The target is Cas2 from Stenotrophomonas, a CRISPR-associated endonuclease from a family that helps microbes capture pieces of foreign DNA as immune memory.

Target sequence: MALFLVSYDIIEGNSYDAIIDELKRLGAVRTQRSTYFASVTTDSAPGFLQHLKKFVDPEDRLMVIKLTEKPAHTVGLKGTNAWLEEHFG

The binder is a nanobody, with this starting sequence: QVQLVESGGGSVQAGGSLRLSCVASGDTFSLDSMGWFRQAPGKEREGVAALFLLLGSTYYADSVKGRFTVSLDNAKNTVYLQMNSLKPEDTALYYCAAPEKPPKDYLDPGDYDYWGQGTQVTVSA

The site combines helical residues of Cas2 (E22, R25, L26, G47, F48, Q50, H51, K54), strand residues S39 and V40, and loop residues M1, T41, T42 and S44. The nanobody meets it mainly through its CDR1 and CDR2 loops, with further contacts from CDR3 and the framework. Numbering runs sequentially along each chain and follows no antibody scheme.

All structures and outcomes here are computed predictions, and none has been confirmed by experiment. Each step mutates the parent sequence, the best design so far, and is compared with it.

## Step 1: D32 and G56

The first mutations are D32->E + G56->P. In CDR1, D32 forms a salt bridge with target R25, while G56 in CDR2 only grazes target T41. The variant underperforms in silico and has no reliable predicted placement. The longer acid may misalign the bridge, or proline may restrict a turn that needs glycine's flexibility.

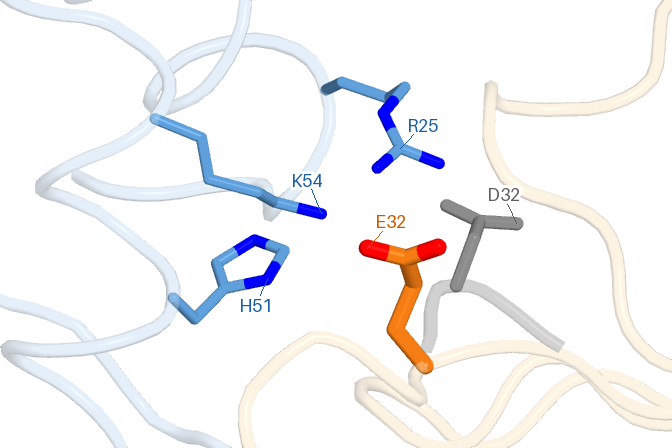
D32->E laid onto the parent's pose near R25, H51 and K54, with the old side chain gray, the new one orange and target residues blue. In every panel, a dashed line is a polar contact in that particular model; some don't hold up in repeat predictions, and the text doesn't count them.

## Step 2: F29 and F52

F29->D + F52->R replaces two aromatic rings. F29 in CDR1 lies against target S44 and G47, and F52 in CDR2 against target R25 and L26. In silico the pair underperforms, leaving the binding mode uncertain. Putting charges where rings covered the surface probably costs nonpolar contact.

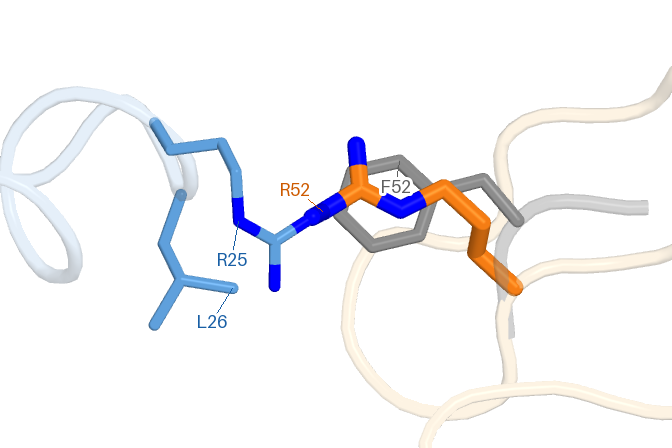
F52->R beside target R25 and L26.

## Step 3: S30 and P102

Next comes S30->D + P102->D. S30 in CDR1 touches target K54 and shares a backbone hydrogen bond with it, and P102 in CDR3 rests on target R25. This design underperforms in silico. No dependable complex emerges, although each acid replaces a neighbor of a basic residue, so opposite charge alone seems insufficient.

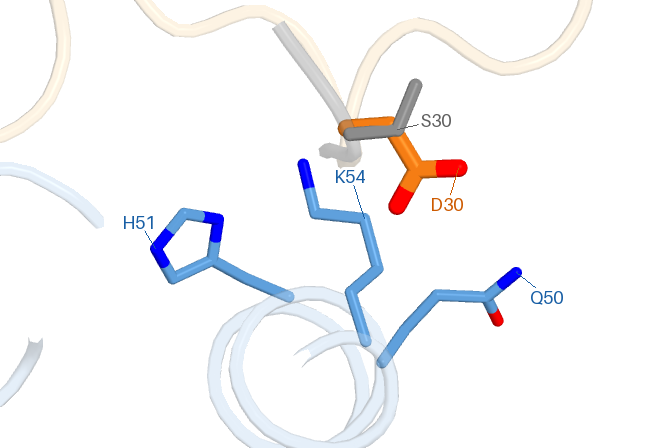
S30->D with target Q50, H51 and K54.

## Step 4: S30 and L55

S30->E + L55->N changes the same neighbor of target K54, along with a CDR2 leucine that contacts target L26. The result underperforms the parent sequence in silico, and its position on Cas2 is unclear. Asparagine is a poor partner for leucine, though the glutamate could also be responsible.

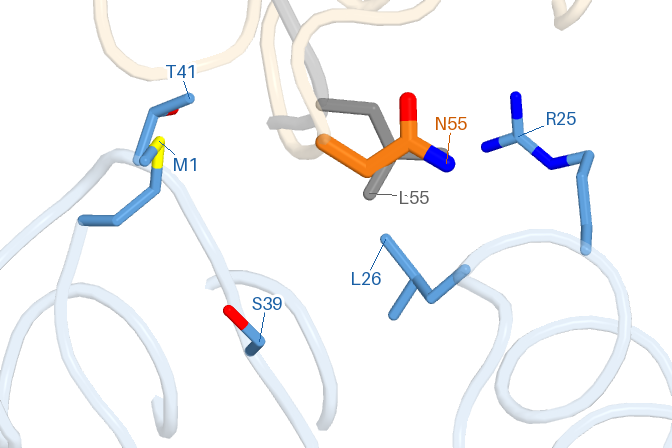
L55->N among target M1, R25, L26, S39 and T41.

## Step 5: T28 and P102

In T28->I + P102->R, the CDR1 threonine has no lasting target contact, while the proline leans on target R25. The variant outperforms in silico, and both mutations enter the parent sequence.

I28 still makes no consistent contact. R102 lies against R25 despite their like charges, and binder L54 now reaches target F48. Arginines can stack their flat ends, which may offset repulsion, but a shift in loop shape from either mutation could also explain the gain.

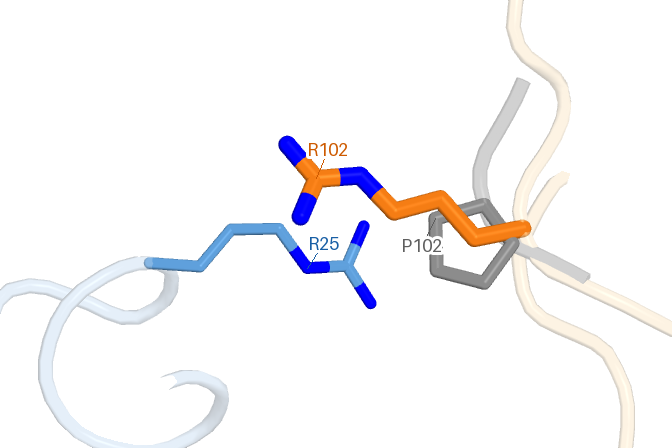
P102->R next to target R25.

## Step 6: S57 and P99

S57->R + P99->A alters a CDR2 residue and a CDR3 residue, neither in regular contact with Cas2. Together they outperform the parent sequence in silico and are carried forward. The new side chains also stay off the target, but binder E100 gains a backbone hydrogen bond with target K54. Removing the adjacent proline may let CDR3 settle differently, though neither mutation is tested alone.

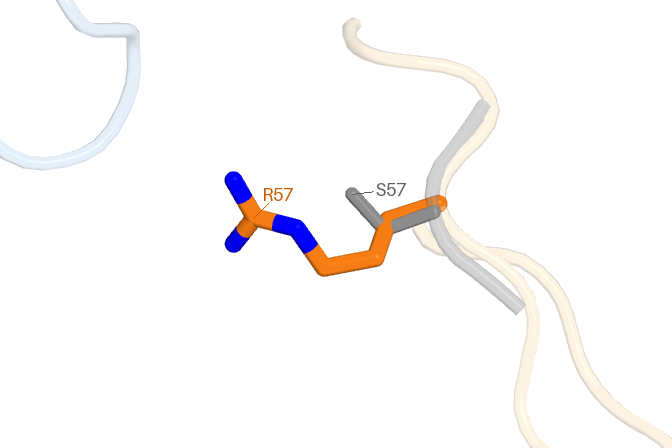
S57->R, with no target residue near enough to draw.

## Step 7: F29 and F52

The two rings now change by F29->L + F52->S. In this parent, F29 covers target S44, G47 and Q50, and F52 still meets target R25 and L26. The design underperforms heavily in silico, with no trustworthy docking. Both replacements are smaller and nonaromatic, so lost surface contact is a plausible cause.

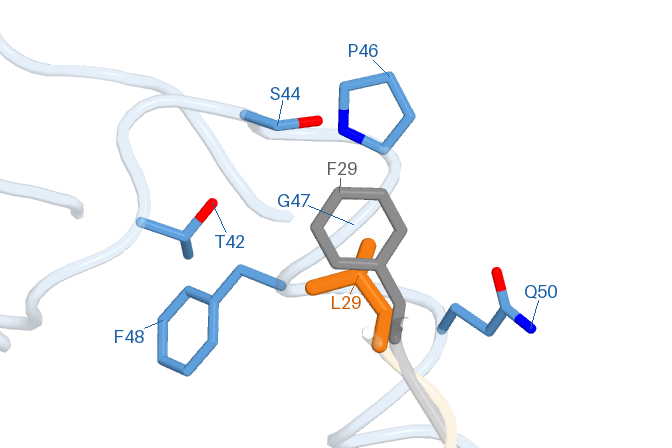
F29->L laid onto the parent's pose near target S44, G47, F48 and Q50.

## Step 8: F29 and L53

F29->Y + L53->R adds a hydroxyl to the ring over target S44, G47 and Q50, and replaces a CDR2 residue with a backbone hydrogen bond to target T41. In silico it performs about as well as the parent sequence, which is retained. Y29 keeps the ring's contacts and R53 keeps the bond, as expected when neither interaction depends on the atoms changed.

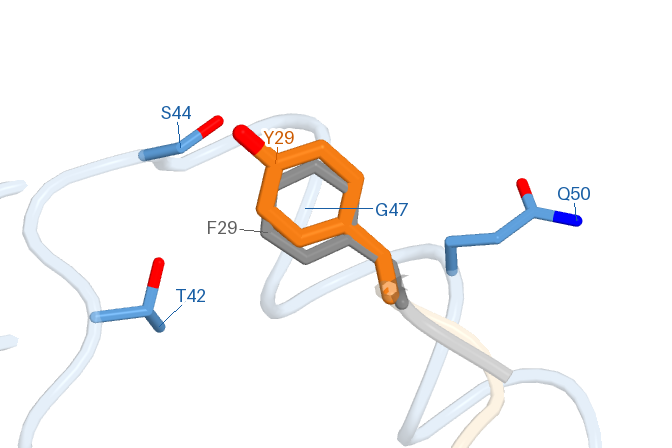
F29->Y with target T42, S44, G47 and Q50.

## Step 9: F29 and S30

F29->P + S30->R changes neighbors in CDR1: the ring on target S44, G47 and Q50, and the serine bonded to target K54. The combination underperforms in silico. R30 preserves the backbone hydrogen bond, and P29 touches G47 and Q50 but misses S44. Reduced coverage may be the cost, as may an extra positive charge near K54.

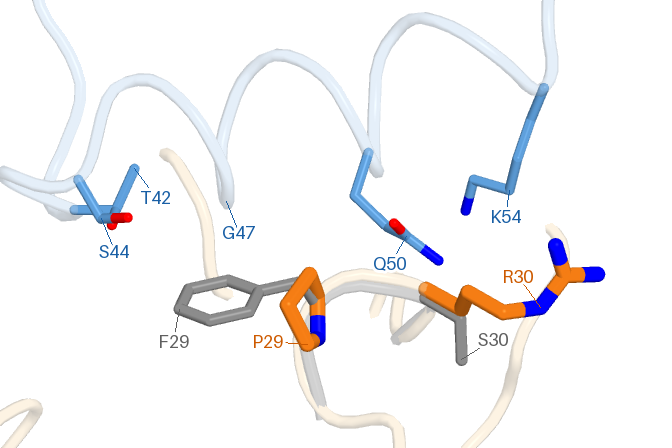
F29->P + S30->R beside target T42, S44, G47, Q50 and K54.

## Step 10: L55 and G56

With L55->R + G56->F, the leucine against target L26 and the glycine skimming target T41 both grow. This variant underperforms by a wide margin in silico, and the prediction cannot place it securely. A charge may suit L26 poorly, and the turn may not accommodate a ring.

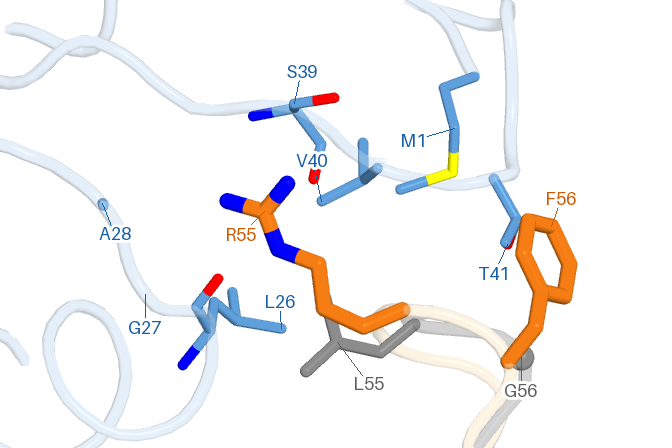
L55->R + G56->F laid onto the parent's pose near target M1, L26, S39, V40 and T41.

## Step 11: F29 and D32

F29->Y + D32->Y changes the ring over target S44, G47 and Q50 and the acid paired with target R25. The outcome is a design that underperforms in silico.

Y29 holds the same contacts. Y32 hydrogen-bonds to target E22 and touches target H51 and F55, but the salt bridge is gone, and R25 also loses its contact with binder F52 and a hydrogen bond from binder Y106. Since Y29 was tolerated in step 8, disruption around R25 is the likelier cause.

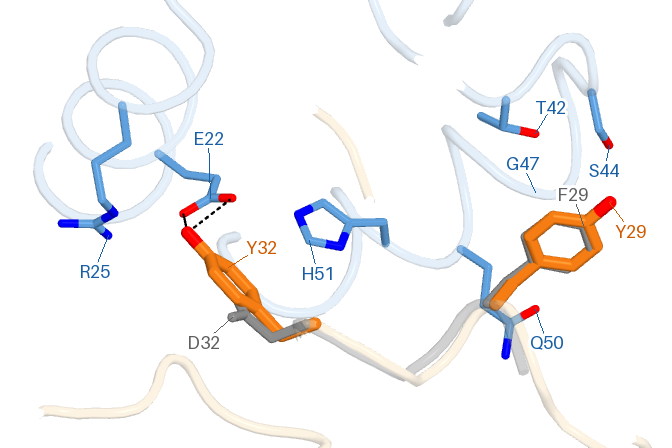
F29->Y + D32->Y with target E22, R25, S44, G47, Q50 and H51.

## Step 12: L55 and R102

L55->W + R102->Y puts aromatics in place of the leucine on target L26 and the arginine on target R25. In silico, the variant underperforms sharply and finds no convincing binding mode. Tryptophan may be too bulky here, or tyrosine may fail to reproduce the arginine's fit.

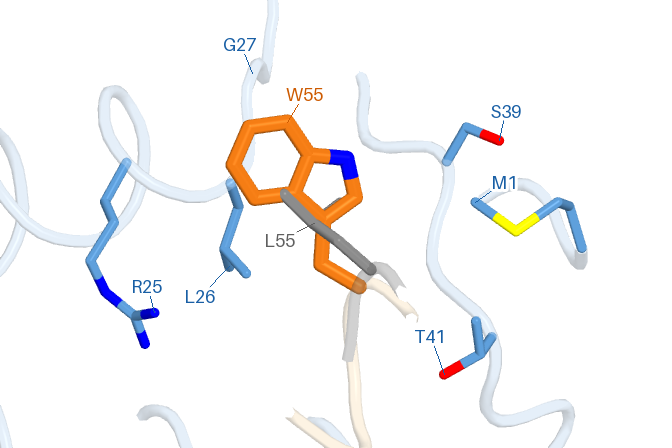
L55->W near target M1, R25, L26, S39 and T41.

## Step 13: L54 and E100

The mutations are L54->Y + E100->F. L54 in CDR2 sits among target L26, V40, T42, F48 and H51, and its backbone hydrogen-bonds to that of target T41. E100 in CDR3 has the backbone bond with target K54. The pair outperforms in silico and becomes the parent sequence.

Both backbone bonds survive. Y54 contacts T42, F48 and H51 but gives up L26 and V40. Its ring may suit the aromatic F48 and H51, although F100 shows no new contact and its share of the gain is unknown.

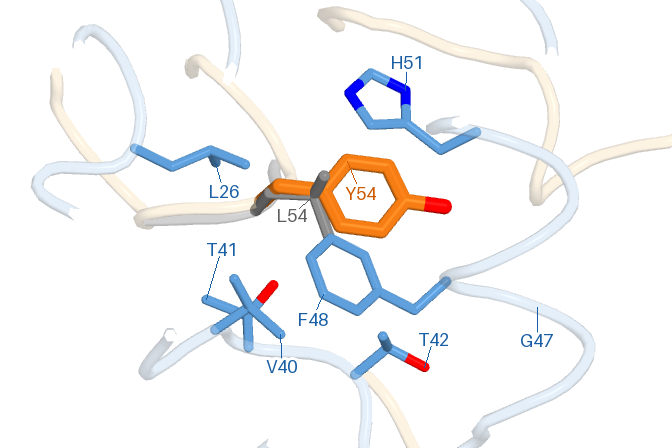
L54->Y among target L26, V40, T41, T42, F48 and H51.

## Step 14: S30 and D32

S30->K + D32->E lengthens two CDR1 side chains. S30 now hydrogen-bonds to target Q50 as well as K54, and D32 bridges to target R25 while lying near the like-charged target E22. The design underperforms severely in silico, with its placement unresolved. This polar patch may call for short side chains.

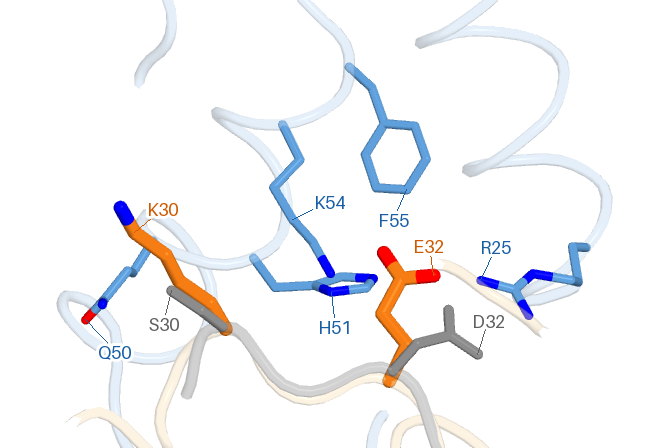
S30->K + D32->E laid onto the parent's pose near target R25, Q50, H51 and K54.

## Step 15: F29 and L55

F29->Q + L55->R makes two nonpolar residues polar: the ring on target S44, G47 and Q50, and the leucine on target L26. It underperforms greatly in silico. No credible complex is predicted, consistent with a need for nonpolar contact at one or both spots.

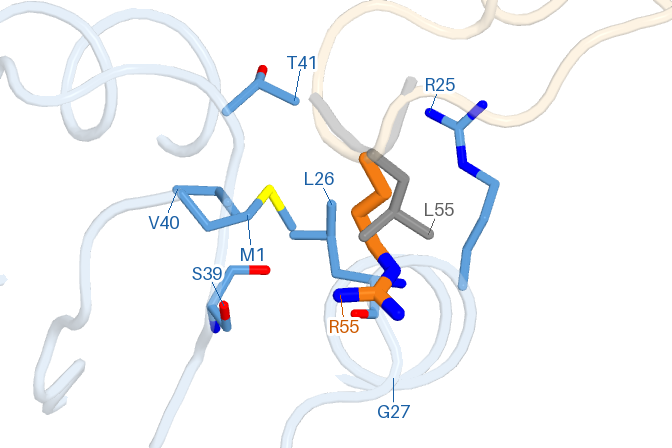
L55->R laid onto the parent's pose near target M1, R25, L26, V40 and T41.

## Step 16: L31 and R102

In L31->Q + R102->T, the CDR1 leucine only brushes target H51 and K54, and the arginine lies along target R25. Against the parent sequence, the variant underperforms markedly in silico.

Q31 just reaches K54, while T102 touches R25 and hydrogen-bonds to it. Elsewhere, binder Y54 picks up target V40, and binder F29 moves from target S44 and G47 to T41 and T42. That displacement may outweigh the new bond and the relief of charge repulsion.

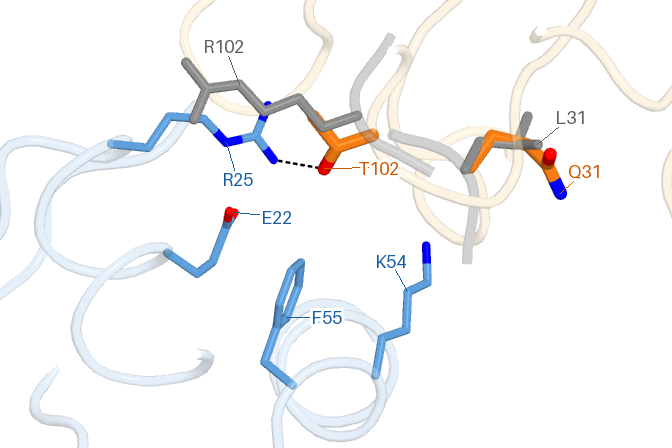
L31->Q + R102->T with target E22, R25, K54 and F55.

## Step 17: F29 and Y54

F29->Q + Y54->V removes the ring on target S44, G47 and Q50 and the ring on target T42, F48 and H51. In silico this underperforms by a large margin. Q29 loses S44. V54 stays bonded to target T41 and touches target L26, V40 and H51, but misses T42 and F48, while binder S30 presses closer on target K54. The smaller side chains probably fill the site less well.

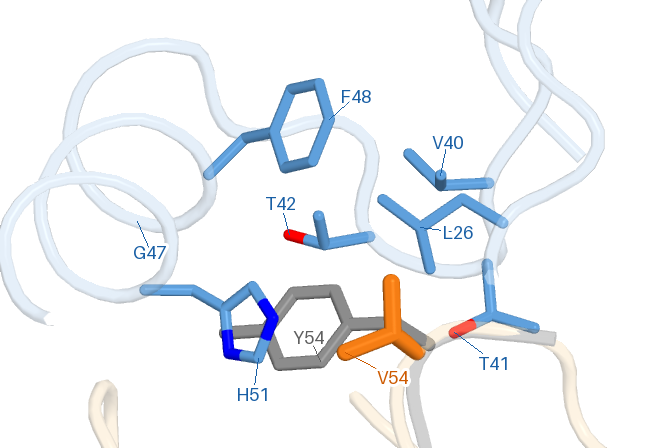
Y54->V among target L26, V40, T41, T42, F48 and H51.

## Step 18: D32 and Y54

D32->S + Y54->A shrinks the acid bridging to target R25 and the ring against target T42, F48 and H51. The variant underperforms drastically in silico and lacks a well-defined position. Serine cannot form a salt bridge and alanine offers little surface, so both losses may contribute.

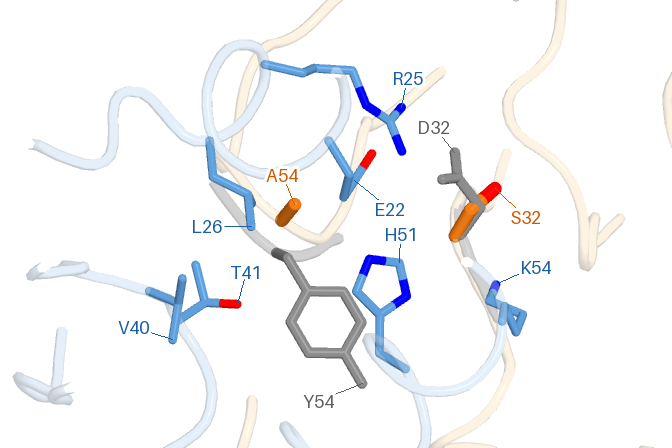
D32->S + Y54->A laid onto the parent's pose near target E22, R25, L26, T41 and H51.

## What the target wants

The best design comes from step 13 and carries T28->I + L54->Y + S57->R + P99->A + E100->F + P102->R. It far outperforms the starting nanobody in silico, with a confidently predicted interface.

Final sequence: QVQLVESGGGSVQAGGSLRLSCVASGDIFSLDSMGWFRQAPGKEREGVAALFLYLGRTYYADSVKGRFTVSLDNAKNTVYLQMNSLKPEDTALYYCAAAFKRPKDYLDPGDYDYWGQGTQVTVSA

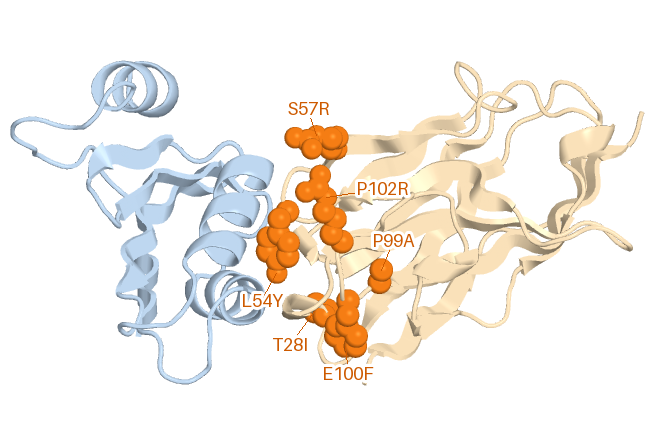
The final complex, with Cas2 pale blue, the nanobody pale orange and the side chains that differ from the start as orange spheres.

Because mutations came in pairs, preferences at single positions are inferences. The predictions favor an aromatic ring at binder position 29, over target S44, G47 and Q50, and a tyrosine at binder position 54, against target T42, F48 and H51. They favor keeping binder F52 and L55 on target L26. Around target R25, they favor the short acid D32, supported by binder F52, R102 and Y106.

Hydrogen bonds complete the modelled interface. Target T41 is held by binder residues 53, 54 and N74, target Q50 by binder D27 and S30, and target K54 by backbone bonds with binder residues 30 and 100. Position 53 tolerates arginine, whereas every variant replacing the small S30 or G56 underperforms in silico.

The predictions argue against shrinking the rings, putting polar or bulky residues at binder position 55, and replacing D32, even with glutamate. They also caution against designing by charge alone, since the favored binder places an arginine right beside the target's R25.